Target: RT0821/Lpp0805 family surface protein, from Cupriavidus: MNKAEKDELLRAINTLLDNGKDRTAAPWNYPAKGSRKEIKGTLTPLKTKTDQGQSCRQLNVRLQRAQQSGNWTGWFCKQSDGRWLSRSVSRD
Starting nanobody, numbered sequentially along the chain: QVQLQESGGGLVQPGGSLRLSCAASGSSFSSYTFGWYRQDPGKGRELVALITSDGDAMYAGSVKGRFTISRDNAKNTVYLEMSSLKPEDTAVYYCNAEVYSDDGSLESFWGQGTQVTVSS

Predicted complex (target, then binder):
């Protein structure tokens, strides 16, 4: 993914983590531009917990571009300024 | 667990219309995200449309404005209404149902597929 695609994904992630329910998929796509084919798929919060005093959410990202697909899972924690940043979270 | 059965495929002329149905049996229909995928020989399955448990829909750019996905929770059925069909829409169309369990694991179920052929 290029910078514009990553930035738009991160904006969608921040909005979803503020408002979305655990285990409810939200659709996301990025349109085709020039020779770059569209990206489409889902963003799904999986778990929500407090870690080191911060609200943290596990997010699954499943995306397809043409015949290529990706599936990533990771944690984001809400910062004092309201942004969600990726970091590891202690296991229960 | 859910079992999926597609119907409504067939041969249609360019510019024509078809409605695909995906009948779901089993529990928890309202919790699933459903998708329609299509596959050409020798290629992987391409996402055509999906509809989330909240009813939000998304479409591949190649079908947006021509295809409509919908779900009827009372009938446990998902539809793909296809209009303005083109020869490049020719493919096997598959229904997919997905849900994440409490432990975060994905459960994914597929139908057997229905052929759509658009003659040039």
């Amino acid at each position: 993914m290029n910078k514009a695609e990553k930035d738009e994904l991160l904006r969608a992630i921040n909005t979803l983590l503020d408002n979305g329910k655990d285990r409810t998929a939200a659709p996301w796509n990025y349109p085709a531009k020039g020779s770059r084919k569209e990206i489409k798929g889902t963003l799904t919060p999986l778990k929500t917990k407090t870690d080191q005093g911060q609200s943290c959410r596990q997010l699954n990202v499943r995306l397809q571009r043409a015949q290529q697909s990706g599936n990533w899972t990771g944690w984001f924690c809400k910062q004092s300024d309201g942004r969600w940043l990726s970091r590891s979270v202690s296991r229960d | 667990q859910v079992q999926l059965q597609e119907s409504g495929g067939g041969l249609v002329q360019p510019g024509g219309s078809l409605r695909l149905s995906c009948a779901a049996s089993g529990s928890s229909f309202s919790s699933y995200t459903f998708g329609w995928y299509r596959q050409d020989p020798g290629k992987g399955r391409e996402l055509v449309a999906l509809i989330t448990s909240d009813g939000d829909a998304m479409y591949a750019g190649s079908v947006k404005g021509r295809f409509t996905i919908s779900r009827d929770n009372a009938k446990n059925t998902v539809y793909l209404e296809m209009s303005s069909l083109k020869p490049e829409d020719t493919a096997v169309y598959y229904c997919n149902a997905e849900v994440y369990s409490d432990d975060g694991s994905l459960e994914s179920f597929w139908g057997q597929g229905t052929q759509v052929t658009v003659s040039s």

Every judgement of binding here rests on a computed estimate of the interface, and the structures are modelled too; nothing has been measured.

The first mutant is Leu50→Thr/Tyr100→Arg. In the reference, Leu50, in CDR2, packs against the target's Thr42. Tyr100, in CDR3, lies against Thr44, Leu46 and Asn60, and hydrogen-bonds to Asn60. The predicted outcome of Leu50→Thr/Tyr100→Arg is a large loss of binding to the target. The model finds no reliable placement for the mutant, so no new contacts can be read. One likely factor is that arginine brings a charge but no aromatic ring to the surface around Leu46. The reference stays as it was.

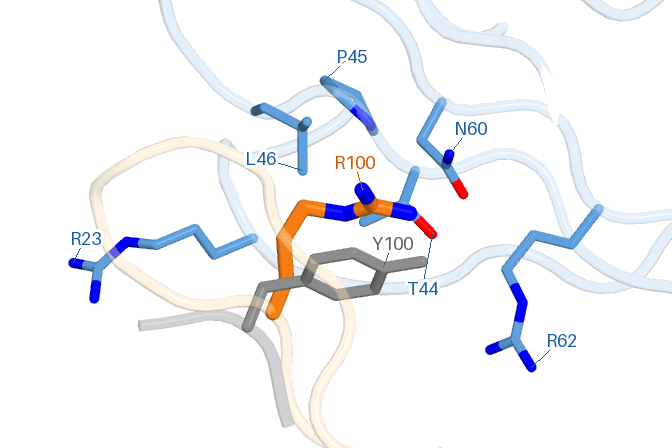
Tyr100→Arg laid onto the earlier pose, near the target's Thr44, Leu46, Asn60 and Arg62, with the old side chain gray, the new one orange and target residues blue. Throughout, dashed lines are the polar contacts of just the one model drawn; the text counts only contacts that most of the models share.

Next comes Met58→Ile/Tyr100→Asn/Asp103→Trp. Met58, in CDR2, packs on the target's Pro27, Asn29, Lys40 and Gly41; Tyr100 has the contacts just described; Asp103, in CDR3, only brushes Lys47. With Met58→Ile/Tyr100→Asn/Asp103→Trp in place, the binder is predicted to underperform the reference by a wide margin. Again the modelled placement is unreliable. Asparagine is small and polar, so it probably cannot replace tyrosine's ring against Leu46, though three mutations share this result. The reference is unchanged.

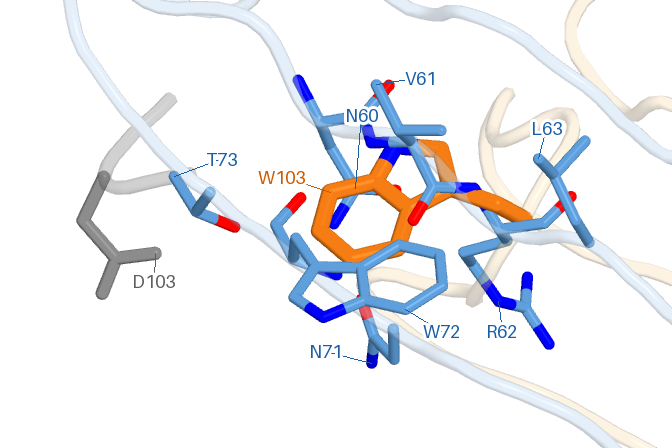
Asp103→Trp laid onto the earlier pose, near the target's Asn60, Arg62, Leu63 and Trp72.

The mutant Val99→Arg/Ser101→Asp changes two CDR3 residues. Val99 has no lasting contact with the target, and Ser101 lightly touches Arg23. Where Val99→Arg/Ser101→Asp is made, this binder's predicted affinity climbs. Arg99 still has no steady target contact, and Asp101 touches Arg23 as lightly as serine did. A negative charge near the positive Arg23 may help, but the contacts do not settle it. This mutant becomes the reference, carrying Arg99 and Asp101 forward.

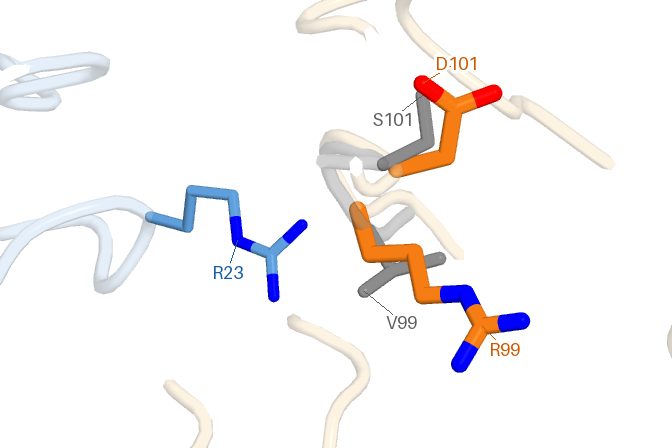
Val99→Arg and Ser101→Asp, with the target's Arg23.

Phe34→Met/Asp54→Thr follows. Phe34, in CDR1, makes no steady contact with the target, while Asp54, in CDR2, forms a salt bridge with Lys21. Predicted binding by the Phe34→Met/Asp54→Thr variant resembles that of the reference. Met34 remains without contact, and Thr54 merely grazes Thr24. Uncharged threonine cannot keep the salt bridge, but elsewhere the binder's Lys43 now packs on Gln67 and its Glu46 pairs with Lys40, which may compensate. Neither mutation is kept.

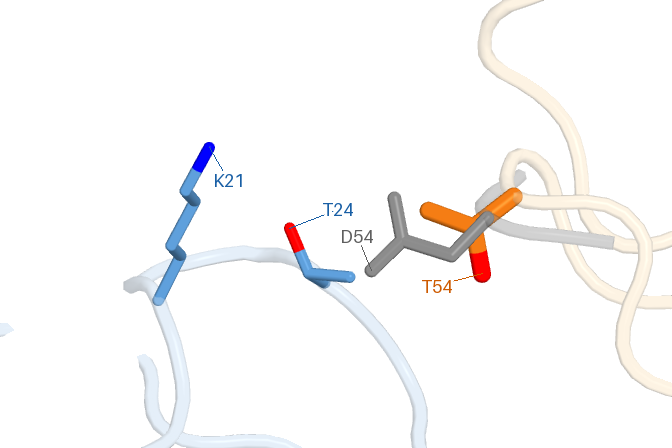
Asp54→Thr, with the target's Lys21 and Thr24.

In Asp56→Glu/Asp103→Gly, the CDR2 residue Asp56 starts out packed on the target's Pro27, and Asp103 brushes Lys47. The predicted outcome of Asp56→Glu/Asp103→Gly is no real change in binding to the target. Glu56 still packs on Pro27, Gly103 still brushes Lys47, and the binder's Lys43 gains packing on Gln67. Glutamate keeps aspartate's charge and is only slightly longer, which fits the small effect. The reference stands.

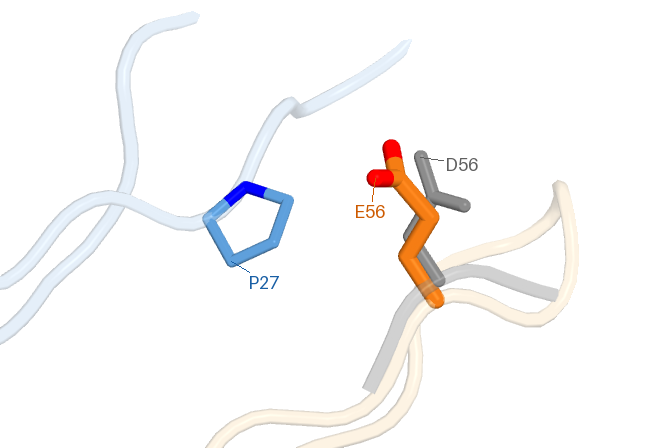
Asp56→Glu, with the target's Pro27.

The mutant Tyr100→Phe/Ser108→Gln returns to Tyr100, which packs on Thr44, Leu46 and Asn60 and hydrogen-bonds to Asn60. Ser108, late in CDR3, has no steady contact. With Tyr100→Phe/Ser108→Gln in place, the binder is predicted to outbind the reference. Phe100 gives up the hydrogen bond but keeps all three packing partners and adds Arg62, which Gln108 also touches lightly. An aromatic ring without the polar hydroxyl may suit the apolar Leu46 well, though the two mutations are not separated. Both are carried into the new reference.

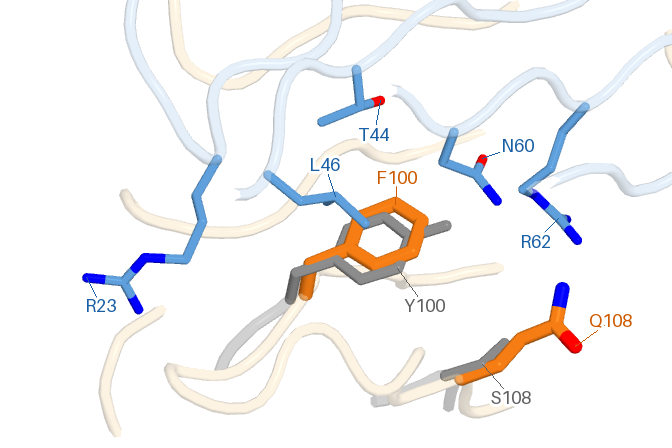
Tyr100→Phe and Ser108→Gln, near the target's Thr44, Leu46, Asn60 and Arg62.

Asp54→Asn/Tyr59→Phe/Glu98→Phe combines two CDR2 mutations with one in CDR3. Asp54 now only grazes Thr24, Tyr59 lightly touches Asn29 and Glu38, and Glu98 forms a salt bridge with the target's Arg62. Where Asp54→Asn/Tyr59→Phe/Glu98→Phe is made, this binder's predicted affinity falls sharply. No dependable placement emerges. Phenylalanine has no charge to offer Arg62, so the lost salt bridge is a plausible contributor. The reference is retained.

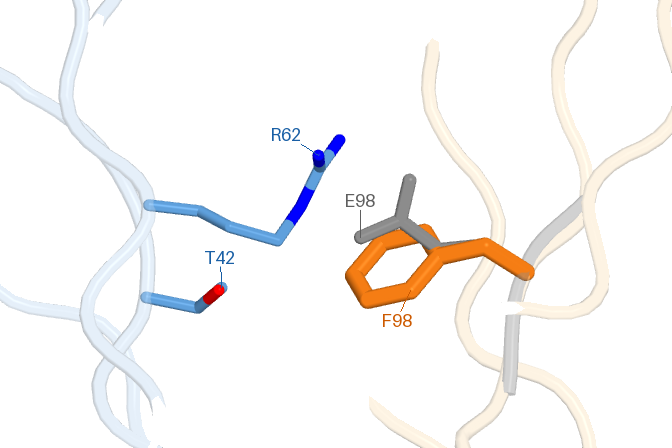
Glu98→Phe laid onto the earlier pose, near the target's Thr42 and Arg62.

Glu98→Gln/Asp103→Glu/Leu106→Tyr stays within CDR3. Glu98 holds its salt bridge with Arg62, Asp103 brushes Lys47, and Leu106 packs on Arg62. Predicted binding by the Glu98→Gln/Asp103→Glu/Leu106→Tyr variant trails far behind that of the reference. Gln98 only grazes Arg62, Glu103 loses steady contact, and Tyr106 still packs on Arg62. The pose shifts, and the hydrogen bond from Gly44's backbone to Gln67 disappears. Glutamine is polar but neutral, so it cannot form the salt bridge, a likely part of the loss. Nothing is carried forward.

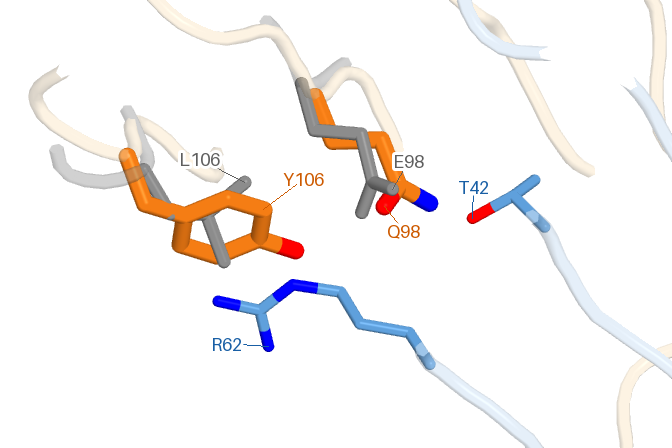
Glu98→Gln and Leu106→Tyr, near the target's Thr42 and Arg62.

Ser28→Gly/Phe34→Met alters two CDR1 residues, neither of which has a steady target contact. The predicted outcome of Ser28→Gly/Phe34→Met is no real change in binding to the target. Gly28 and Met34 also lack steady contacts, consistent with positions that play little direct part in the interface. The reference stays.

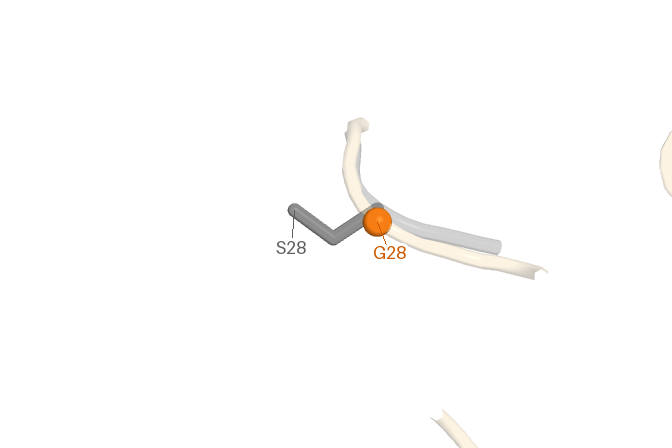
Ser28→Gly, with no target residue close enough to be drawn.

In Thr52→Lys/Leu106→Asp, Thr52, in CDR2, packs on the target's Ala25 and Pro27, and Leu106 on Arg62. With Thr52→Lys/Leu106→Asp in place, the binder is predicted to underperform the reference heavily. The modelled placement cannot be trusted. Lysine puts a charge beside Ala25 and Pro27, which offer no opposite charge; that may contribute, but the two mutations cannot be told apart. The reference does not change.

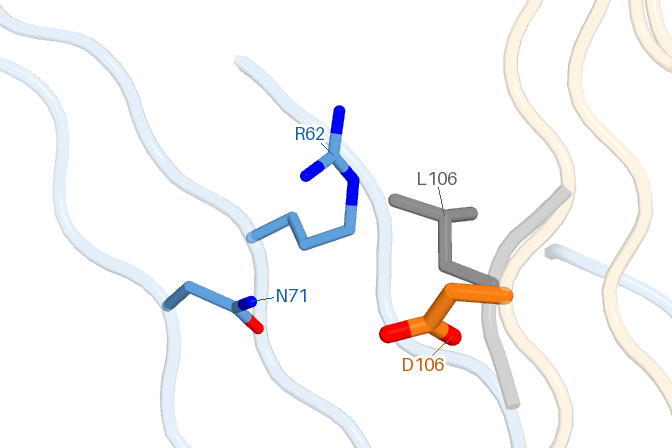
Leu106→Asp laid onto the earlier pose, near the target's Arg62 and Asn71.

Asp103→Leu/Gly104→Leu changes neighbouring CDR3 residues. Asp103 brushes Lys47, and Gly104 lightly touches Leu46 and Lys47. Where Asp103→Leu/Gly104→Leu is made, this binder's predicted affinity drops steeply. The binder adopts a different pose: Leu104 packs on Met1, Leu63, Gln64, Gln68 and Ser69, while Leu103 grazes Met1, Gln68 and Ser69. Two added greasy side chains may favor this other site, where more contact does not mean better predicted binding. The reference remains.

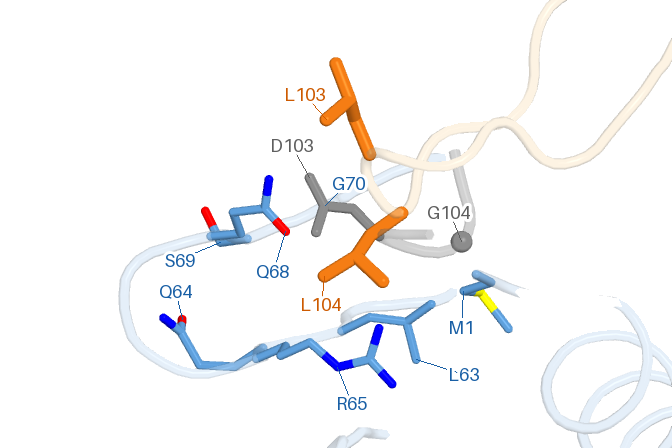
Asp103→Leu and Gly104→Leu in the new pose, near the target's Met1, Leu63, Gln64 and Gln68.

Leu50→Ala/Thr52→Ser trims two CDR2 side chains. Leu50 packs on Thr42, and Thr52 on Ala25 and Pro27. Predicted binding by the Leu50→Ala/Thr52→Ser variant falls far short of that of the reference. Ala50 loses steady contact, and Ser52 keeps Pro27 but not Ala25. Met58 also stops packing on Trp28 and Gly41, and the binder's Glu46 comes near the like-charged Glu38. The smaller side chains probably fill this surface less well. Neither is adopted.

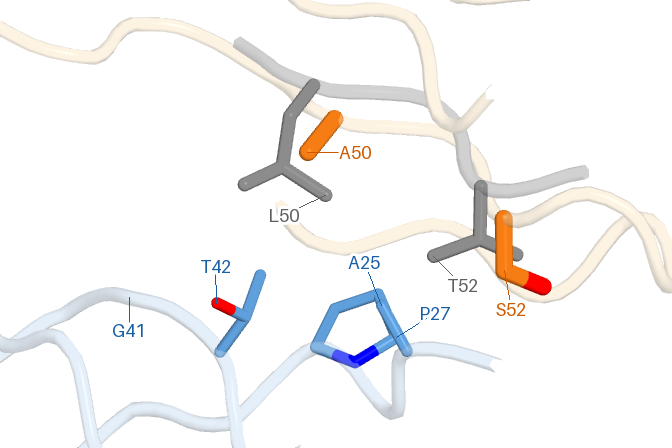
Leu50→Ala and Thr52→Ser, near the target's Ala25, Pro27 and Thr42.

The mutant Asp54→Thr/Ala57→Thr/Glu107→Leu covers two CDR2 positions and one in CDR3. Asp54 grazes Thr24; Ala57 and Glu107 have no steady target contact. The predicted outcome of Asp54→Thr/Ala57→Thr/Glu107→Leu is a gain in binding to the target. Thr54 still grazes Thr24, Thr57 lightly touches Pro27, and Leu107 remains without contact. These small changes do not explain the gain or show which mutation matters. All three enter the new reference.

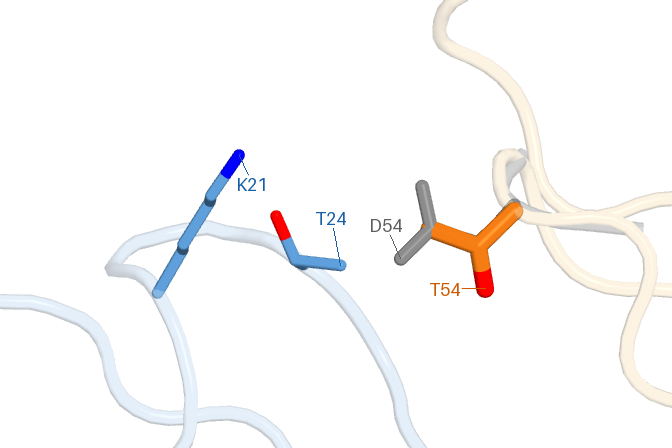
Asp54→Thr, with the target's Lys21 and Thr24.

In Leu50→Tyr/Glu98→Tyr, Leu50 lightly touches Pro27, Gly41 and Thr42, and Glu98 keeps its salt bridge with Arg62. With Leu50→Tyr/Glu98→Tyr in place, the binder is predicted to fall well behind the reference. The mutant has no trustworthy modelled placement. Tyrosine lacks glutamate's negative charge, so losing the bond to Arg62 is a reasonable suspect, alongside the bulkier residue 50. The reference is kept.

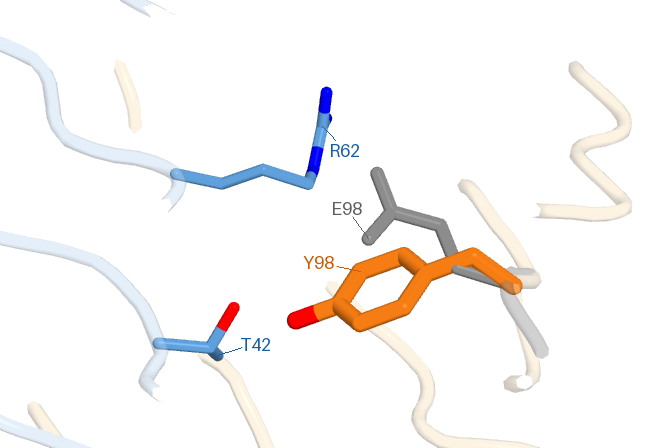
Glu98→Tyr laid onto the earlier pose, near the target's Thr42 and Arg62.

Leu50→Ile/Phe100→Trp/Asp102→Ser begins with Leu50's light contacts, Phe100 packed on Thr44, Leu46 and Asn60, and the CDR3 residue Asp102 in a salt bridge with Arg23. Where Leu50→Ile/Phe100→Trp/Asp102→Ser is made, this binder's predicted affinity slips a long way. Trp100 keeps Phe100's partners and adds Arg23, but Ser102 only grazes Arg23 and Lys47. Ile50 still touches Gly41 and Thr42. Glu46 loses its salt bridge with Lys40, and Met58 its packing on Trp28 and Gly41. Neutral serine cannot pair with Arg23, which probably costs something. The reference holds.

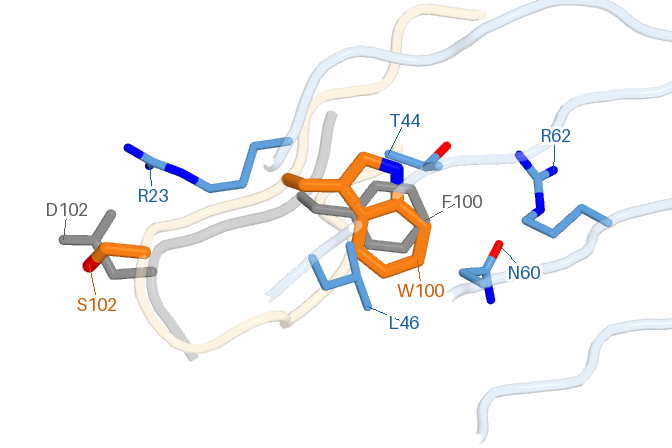
Phe100→Trp and Asp102→Ser, near the target's Arg23, Thr44, Leu46 and Asn60.

Thr52→Leu/Asp101→Pro/Gly104→Asp replaces Thr52, packed on Pro27, along with Asp101 and Gly104, which lightly touch Arg23 and Leu46 respectively. Predicted binding by the Thr52→Leu/Asp101→Pro/Gly104→Asp variant trails that of the reference by a large margin. No reliable placement is found. Proline removes the negative charge near Arg23, one possible factor among three mutations. The reference is unchanged.

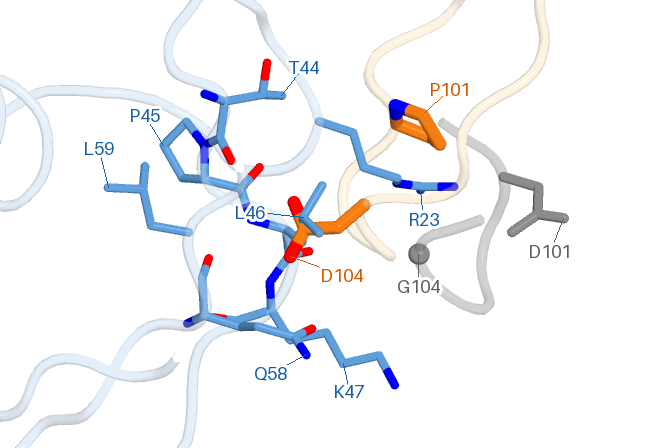
Gly104→Asp and Asp101→Pro laid onto the earlier pose, near the target's Arg23, Leu46 and Lys47.

The overall best design therefore combines Val99→Arg, Ser101→Asp, Tyr100→Phe, Ser108→Gln, Asp54→Thr, Ala57→Thr and Glu107→Leu, and its predicted binding is far better than the start's.

Final nanobody: QVQLQESGGGLVQPGGSLRLSCAASGSSFSSYTFGWYRQDPGKGRELVALITSTGDTMYAGSVKGRFTISRDNAKNTVYLEMSSLKPEDTAVYYCNAERFDDDGSLLQFWGQGTQVTVSS

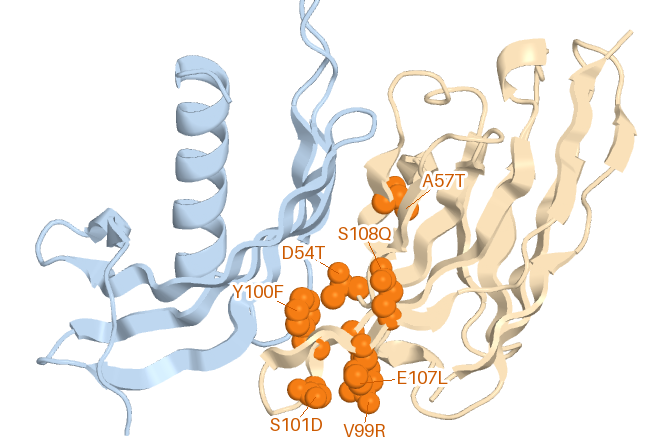
The whole final complex, target pale blue and binder pale orange, with the side chains that differ from the start as orange spheres.

The predictions favor a binder that answers this target's positive charges with negative ones. Glu98 pairs with Arg62, and Asp102 with Arg23; every neutral replacement tried at either position falls far behind, though always alongside other mutations. Position 100 favors an aromatic residue against Thr44, Leu46 and Asn60: phenylalanine appears in a gain, arginine and asparagine in large losses. Tryptophan also appears in a loss, but with Asp102 gone, so its own effect is unclear.

In CDR2, the predictions favor keeping Leu50 near Thr42, Thr52 on Pro27, and Met58 across Pro27, Trp28, Asn29, Lys40 and Gly41. No replacement at these three positions does well, though none is tested alone. Position 56 appears to accept either acid against Pro27. In CDR3, Leu106 on Arg62 and the small Gly104 are also best left alone, with the same doubt. Positions 28 and 34 look tolerant, and position 54 accepts threonine. The framework contributes backbone hydrogen bonds from Gly44, Arg45, Leu47 and Gly61, none of them tested by mutation. Above all, avoid neutralizing the acids that face Arg23 and Arg62, and avoid adding greasy bulk at 103 and 104, which coincides with a different pose.